Nanobody design against a Streptomyces 4-hydroxy-3-methylbut-2-en-1-yl diphosphate synthase

The target is 4-hydroxy-3-methylbut-2-en-1-yl diphosphate synthase from Streptomyces, an enzyme of isoprenoid precursor synthesis. The sequence used here may cover just one domain.

Target sequence: MDVYKLAEEVTAGLTGMEVPLRVAVMGCVVNGPGEAREADLGVASGNGKGQIFVKGEVIKTVPESKIVETLIEEAMKLAEQMEADGVASGEPATGTPTVTVS

The binder is a nanobody (VHH), with this starting sequence: QVQLQESGGGLVQAGGSLRLSCAASGHTLSIKIMGWFRQAPGKEREFVGAIKLYGDKTSYADSVKDRFTISRDNAKNTVYLEMNNLKPEDTAVYYCAASNGAYRVSGFRENIDYWGQGTQVTVSS

In silico complex, binder last:
């Protein structure tokens, strides 16, 4: 698994989103799920699979081929929630997603 | 760049059905919503419906709700418009549309970056 290619694909899929999501992409050899807990959304990739984390909790494990699709889907859900929260509070979130590799 | 190619238009009797296809090619990874618009002679182009490509949420204009269904096949980079119980009022050129990066239906409808060439649908009474 090329974690840098995965991060590039995730970054491309997040293009155009106007929410400050912190997204962590981690290789199984270098890092474990703990670092994904400090991001809004992330994946720990290894052994042909990815563990998807949202706000520090594993929500599902998917095949490697579904990692990018799943992350973008979850990012869109989080963006909808953040927009709803911003409307309710009158302080909409600003910024764009960031993707980190570890 | 993204290219969109519609197919499946034609002549159909009222009450009939048609399925339109739109194949996307090029740099499509940032495309998160695709949709359909239509333009009848002498009228402005109007929104028909859209689908979020991640999660399968759909949105439809009131005039076609319950008659039209949008679906997707991400492996083929294709979206479909299944039109049922067609009426003469549905006669129009149907356009596939995509936006670079839009992830909300409102943002999509306001910022279309790519259009197909259109496919004619004619519904006879």
């Amino acid at each position: 698994m090329d974690v840098y290619k995965l991060a590039e694909e995730v970054t491309a899929g997040l293009t155009g989103m106007e929410v400050p999501l912190r997204v962590a992409v981690m290789g199984c050899v270098v890092n474990g799920p703990g670092e994904a807990r400090e991001a809004d959304l992330g994946v720990a990739s290894g052994n042909g699979k990815g563990q998807i984390f949202v706000k520090g909790e594993v929500i599902k494990t998917v095949p490697e081929s579904k990692i990018v699709e799943t992350l973008i889907e979850e990012a869109m859900k989080l963006a909808e929630q953040m927009e709803a929260d911003g409307v309710a509070s009158g302080e909409p979130a600003t910024g764009t997603p960031t993707v980190t590799v570890s | 760049q993204v290219q969109l190619q519609e197919s499946g238009g034609g002549l159909v009797q009222a009450g009939g059905s048609l399925r339109l296809s739109c194949a996307a090619s090029g740099h499509t990874l940032s495309i998160k919503i695709m949709g359909w618009f239509r333009q009848a002679p002498g009228k402005e182009r109007e929104f028909v419906g859209a689908i979020k490509l991640y999660g399968d949420k759909t949105s439809y204009a009131d005039s076609v709700k319950d008659r039209f269904t949008i679906s997707r096949d991400n492996a083929k980079n294709t979206v479909y418009l299944e039109m049922n119980n067609l009426k003469p009022e549905d006669t129009a050129v149907y356009y596939c549309a995509a936006s670079n990066g839009a992830y909300r239906v409102s943002g999509f409808r306001e910022n279309i970056d790519y259009w197909g060439q259109g496919t004619q649908v004619t519904v006879s009474s």

Both chains are numbered sequentially, so nanobody positions do not follow Kabat or IMGT. The site comprises two helical stretches of the target, around Glu9 to Leu14 and Val68 to Glu83, plus the loop from Thr15 to Val19. It mixes glutamates with nonpolar residues such as Ile72 and Met76. All structures and binding effects described here are computed, not measured.

Each change is made in the binder, and each variant is compared with the current lead, which at first is the starting design.

1. With p.Tyr54Trp, predicted affinity falls. In CDR2, Tyr54 lies against the target's Glu69, Ile72, Glu73 and Met76, and tryptophan reaches the same residues. In CDR3, Tyr103 and Arg104 gain contact with target Glu80, while Tyr103 loses target Met17. The larger ring may shift the binder a little, but the contacts do not clearly explain the decline.

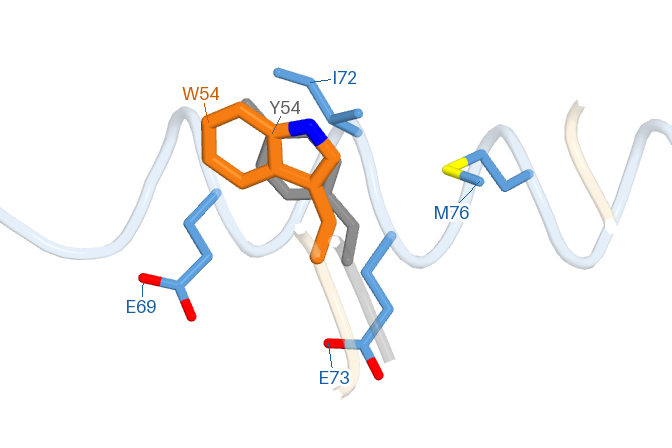
Close-up of p.Tyr54Trp, with the old side chain in gray, the new one in orange and target Glu69, Ile72, Glu73 and Met76 in blue. Dashes in these pictures mark polar contacts in a single prediction; the text goes by what most predictions agree on, which may be fewer bonds.

2. The p.Gly101Phe variant is predicted to bind worse. Gly101 in CDR3 only grazes the target loop at Thr15, Gly16 and Met17, and with phenylalanine the complex cannot be modelled reliably. There may be too little room for a ring so close to the loop.

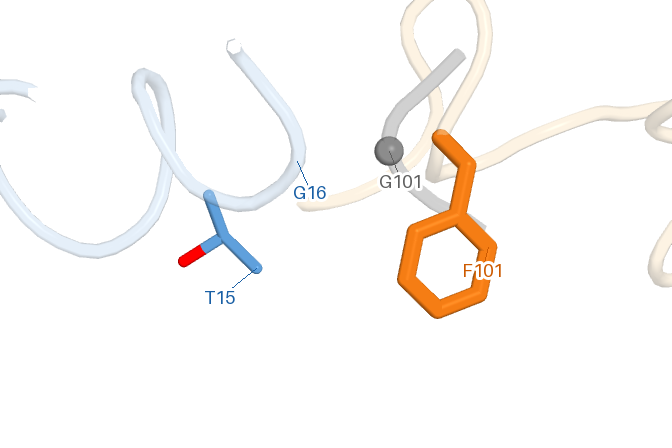
p.Gly101Phe laid onto the earlier pose, near target Thr15 and Gly16.

3. For p.Tyr54Leu, predicted affinity falls sharply. No dependable binding mode remains. Leucine is hydrophobic but lacks tyrosine's flat ring and hydroxyl, so nonpolar character alone seems insufficient for the patch around target Ile72 and Met76.

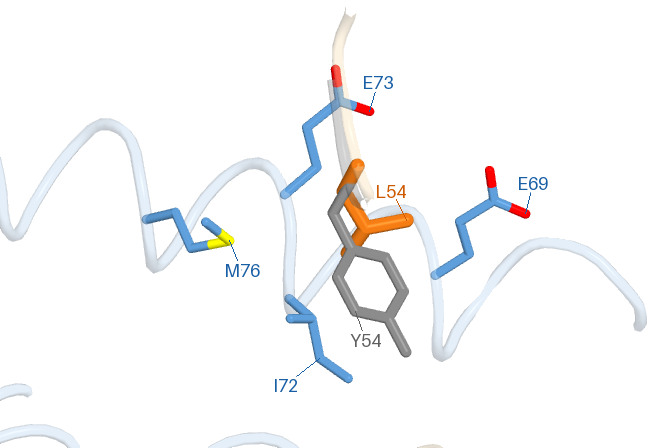
p.Tyr54Leu with target Glu69, Ile72, Glu73 and Met76.

4. The pair p.Tyr54His + p.Arg104Asp is predicted to bind much worse. Arg104 forms salt bridges with target Glu18 and Glu83, where aspartate would be expected to repel, and histidine offers a smaller, more polar ring at 54. The variant's placement is uncertain, and either change could be responsible.

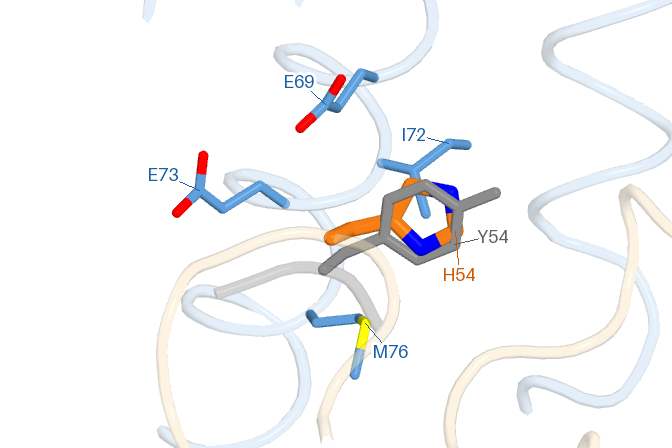
p.Tyr54His with target Glu69, Ile72, Glu73 and Met76.

5. With p.Tyr54Glu + p.Arg104Leu, predicted affinity falls steeply. Glutamate would put negative charge beside target Glu69 and Glu73, while leucine cannot make the arginine's salt bridges. Both are plausible liabilities, but no trustworthy structure emerges to check them against.

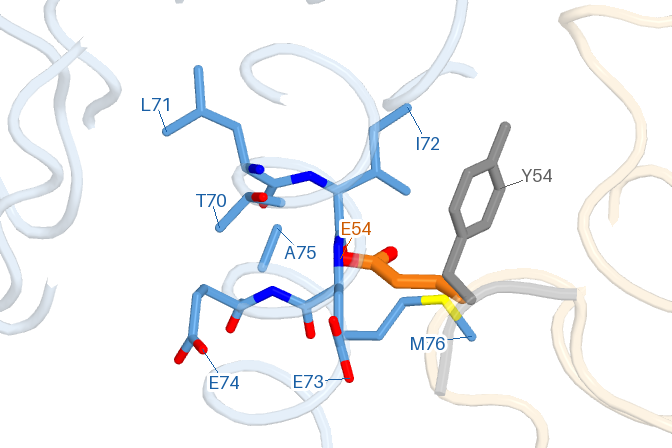
p.Tyr54Glu laid onto the earlier pose, beside the target stretch from Thr70 to Met76.

6. The p.Lys52His variant is predicted to bind far worse. Lys52 in CDR2 rests against target Met76 and forms a salt bridge with Glu80, whereas the histidine variant finds no convincing position on the target. Histidine is shorter, stiffer and mostly neutral, so lost reach, lost charge or awkward shape could each contribute.

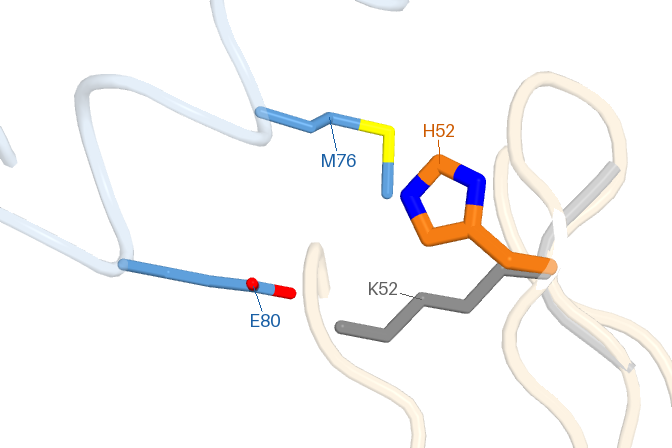
p.Lys52His laid onto the earlier pose, with target Met76 and Glu80.

7. For p.Leu29Lys + p.Tyr54Val, predicted affinity falls a long way. Leu29 in CDR1 sits against target Glu9 and Ala12. Lysine could in principle pair with that glutamate, but valine removes the ring at 54, and the modelled complex becomes unreliable. The lysine's own effect is unknown.

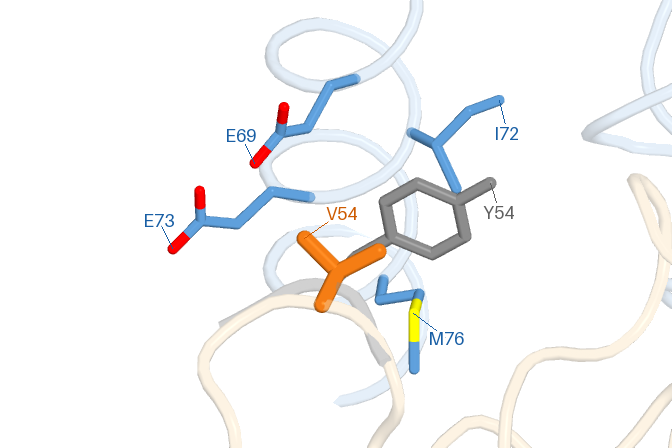
p.Tyr54Val with target Glu69, Ile72, Glu73 and Met76.

8. With p.Gly107Arg, predicted affinity rises. Gly107 in CDR3 has no consistent contact with the target, whereas arginine forms a salt bridge with target Glu83. The binder's Arg104 also gains contact with Glu80. A long, positive side chain appears to suit this acidic end of the helix, and the variant becomes the current lead.

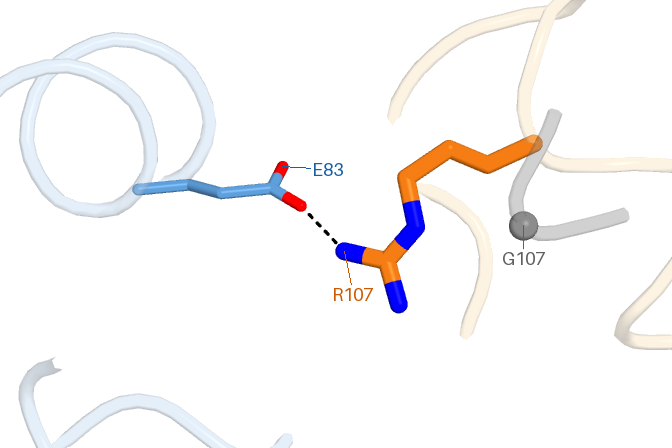
p.Gly107Arg and target Glu83, with the old binder laid onto the new pose.

9. The combination p.Tyr54Gly + p.Arg104Tyr is predicted to bind much worse. Glycine strips away the side chain that covers target Ile72 and Met76, and tyrosine cannot keep Arg104's salt bridge with Glu83. No credible complex is obtained, and the two effects cannot be separated.

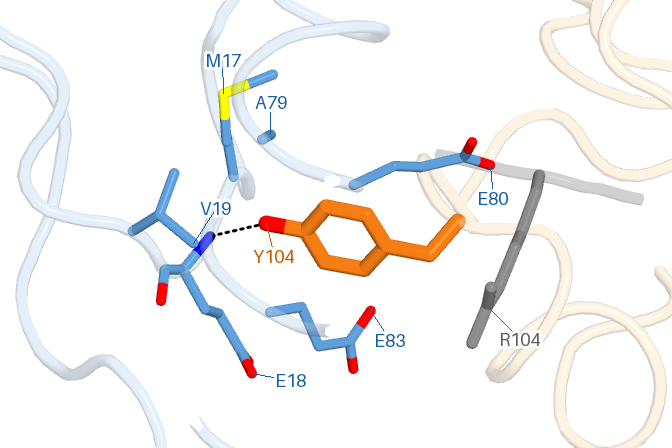
p.Arg104Tyr with target Met17, Glu18, Val19, Ala79, Glu80 and Glu83.

10. For p.Tyr54Trp + p.Asn100Asp, predicted affinity falls sharply. Asn100 in CDR3 just brushes target Thr15, Gly16 and Met17, and the variant has no well-defined binding mode. Tryptophan alone was milder in the starting design, so extra negative charge near an acidic target may add to the damage.

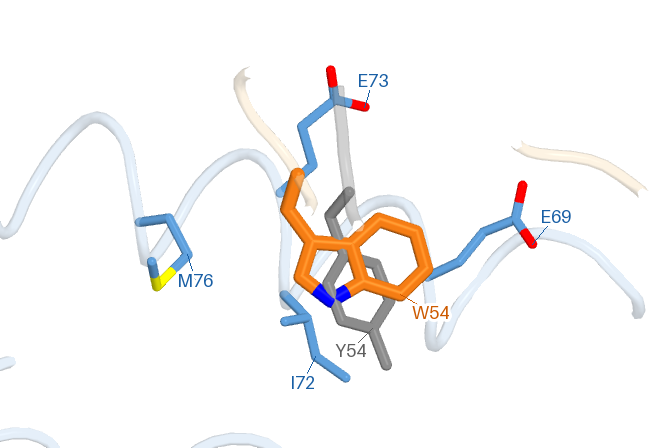
p.Tyr54Trp with target Glu69, Ile72, Glu73 and Met76.

11. With p.Tyr103Phe, predicted affinity is essentially unchanged. Tyr103 now lies against target Met17, Val19, Ala79, Glu80 and Glu83. Phenylalanine keeps most of these, exchanging Met17 for Met76, which suggests the hydroxyl is dispensable here. The current lead keeps its tyrosine.

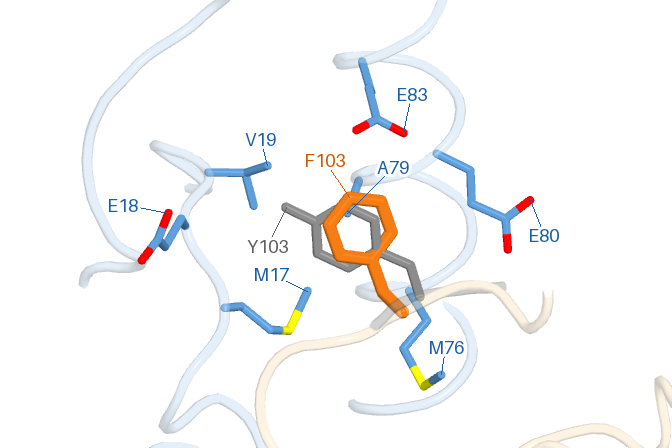
p.Tyr103Phe among target Met17, Val19, Met76, Ala79, Glu80 and Glu83.

12. The pair p.Leu29Ile + p.Gly101Ser is predicted to bind better. Isoleucine retains target Glu9 and Ala12 and adds Gly13, while serine, like the glycine before it, only skims Gly16 and Met17. A closer fit at 29 is a plausible reason, though neither change is tested alone. Both enter the current lead.

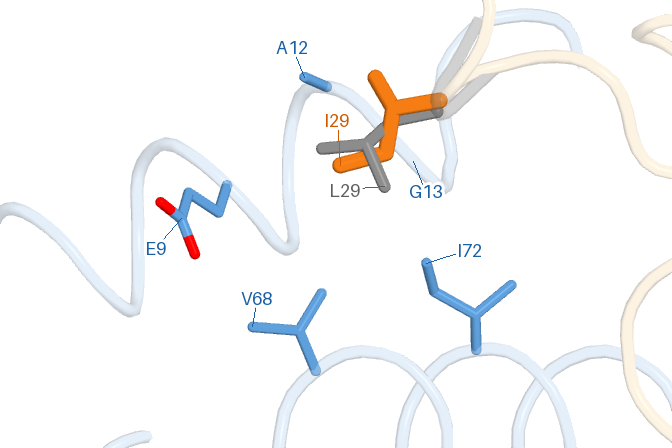
p.Leu29Ile with target Glu9, Ala12, Gly13, Val68 and Ile72.

13. For p.Ser30Pro + p.Asn100Asp, predicted affinity falls substantially. Both positions touch the target only lightly, with proline giving up Thr15 and aspartate giving up Met17. Beyond them, Ile29 loses target Glu9 and Gly13, and Tyr103 loses Glu80. Proline may distort CDR1, and aspartate may again be electrostatically unfavorable.

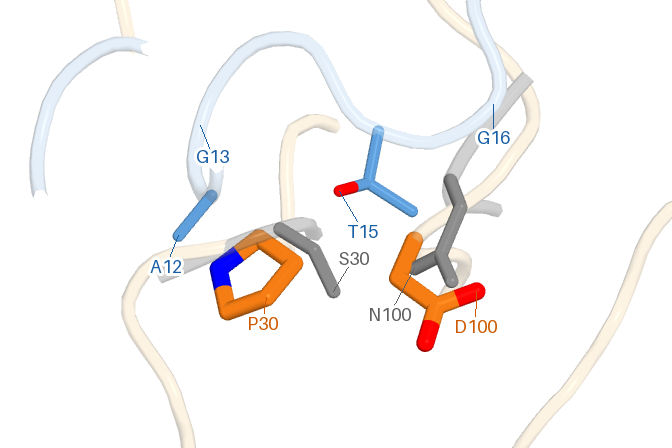
p.Ser30Pro + p.Asn100Asp near target Ala12, Gly13, Thr15 and Gly16.

14. The p.Tyr103Ile + p.Arg104Tyr variant is predicted to bind worse. In the current lead, Tyr103 spans target Val19, Met76, Ala79, Glu80 and Glu83, hydrogen bonding to the last. Isoleucine reaches only Met17, Ala79 and Glu80. At 104, tyrosine stays against Glu80 but replaces the Glu83 salt bridge with a hydrogen bond. Reduced coverage and lost charge may both matter.

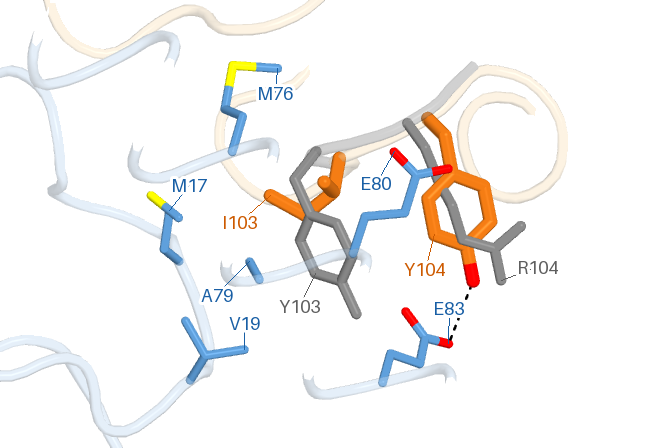
p.Tyr103Ile + p.Arg104Tyr with target Met17, Val19, Met76, Ala79, Glu80 and Glu83.

15. With p.Tyr54Ser + p.Arg107Ser, predicted affinity falls heavily. Serine cannot reproduce either the ring over target Ile72 and Met76 or the salt bridge from 107 to Glu83. With both gone, the binder has no reliable placement.

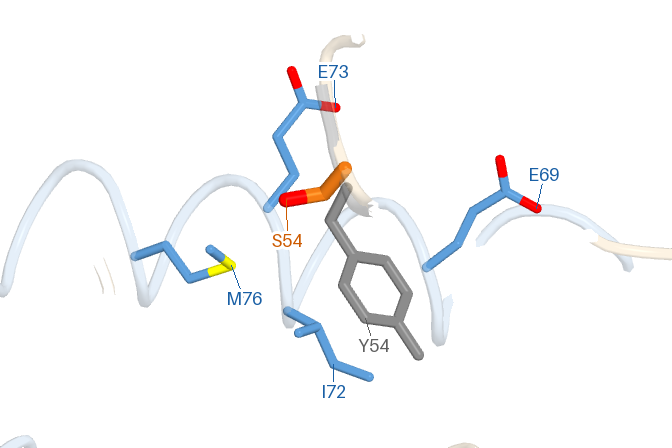
p.Tyr54Ser laid onto the earlier pose, with target Glu69, Ile72, Glu73 and Met76.

16. For p.Tyr103Leu, predicted affinity falls. Like isoleucine, leucine contacts target Met17, Ala79 and Glu80 but loses Val19, Met76 and Glu83, including the hydrogen bond. Since phenylalanine was tolerated earlier, the missing ring is a likelier cause than the missing hydroxyl.

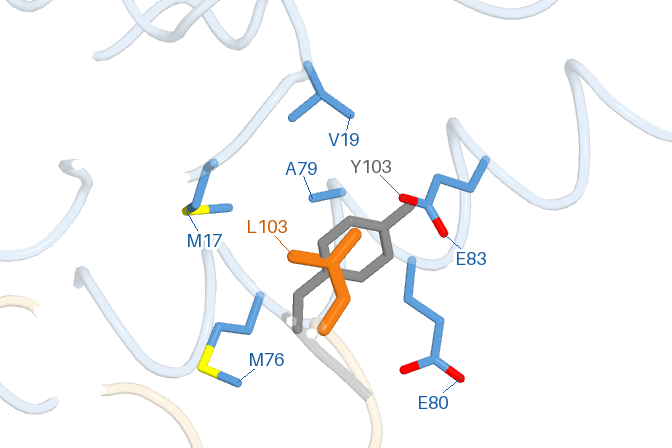
p.Tyr103Leu among target Met17, Val19, Met76, Ala79, Glu80 and Glu83.

17. The pair p.Asn100Leu + p.Ser106Gly is predicted to bind better. Leucine keeps the asparagine's faint contact with target Thr15, Gly16 and Met17, and CDR3 position 106 has no stable target contact before or after. Elsewhere, Ser30 gains a hydrogen bond to the backbone of target Ala12, while Lys52 loses its salt bridge with Glu80. These contacts do not readily explain the gain, which may reflect a subtle adjustment of CDR3. Both changes are kept.

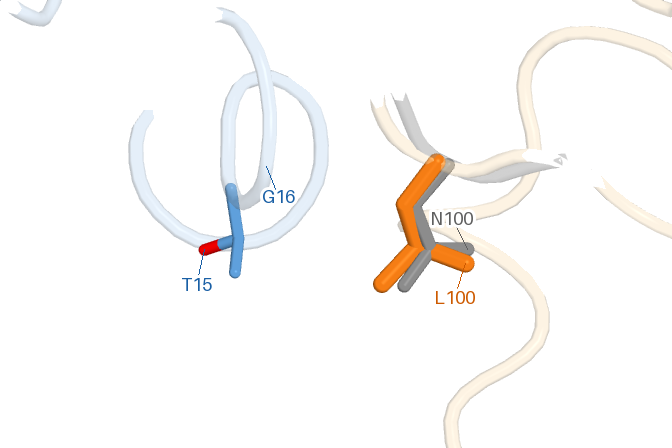
p.Asn100Leu beside target Thr15 and Gly16.

Variant 17 is the best design overall, carrying p.Leu29Ile + p.Asn100Leu + p.Gly101Ser + p.Ser106Gly + p.Gly107Arg. It is predicted to bind far better than the starting design, and its interface is modelled with confidence.

Final sequence: QVQLQESGGGLVQAGGSLRLSCAASGHTISIKIMGWFRQAPGKEREFVGAIKLYGDKTSYADSVKDRFTISRDNAKNTVYLEMNNLKPEDTAVYYCAASLSAYRVGRFRENIDYWGQGTQVTVSS

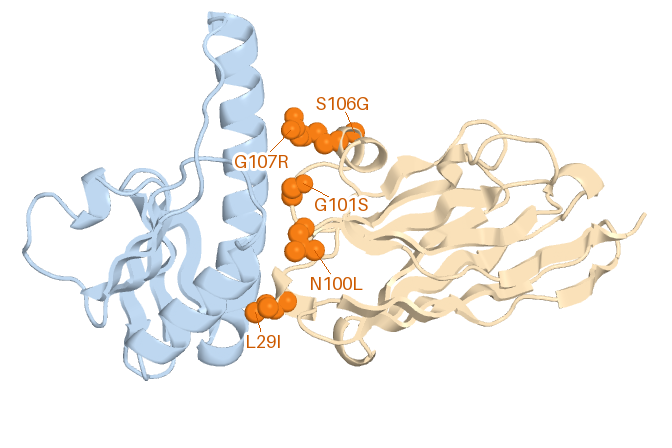
The whole final complex, with the target in pale blue, the binder in pale orange and side chains that differ from the start as orange spheres.

So what does this target want from a binder? The predictions favor aromatic rings at two positions along the Val68 to Glu83 stretch. At binder position 54, tyrosine covers target Glu69, Ile72, Glu73 and Met76, and every variant replacing it fares worse, including tryptophan or leucine alone. At 103, tyrosine or phenylalanine suits the surface around target Met76, Ala79, Glu80 and Glu83 better than an aliphatic side chain does.

They also favor positive charge near target Glu80 and Glu83, supplied by Arg104 and Arg107, although only the latter is tested on its own. Lysine is preferred to histidine at 52, where it still contacts target Met76 in the final design without its salt bridge.

In CDR1, Ile29 fits against target Glu9, Ala12 and Gly13, and Ser30 hydrogen bonds to the Ala12 backbone. Lys32, never varied, hydrogen bonds to the backbone of target Gly13 and Thr15 and lies against Leu14, Met17 and Met76. Beside the target loop, the predictions favor a small residue at 101 and accept leucine at 100.

They argue against a bulky ring at 101 and, less firmly because these changes come only in pairs, against proline at 30 and acidic side chains at 54, 100 or 104.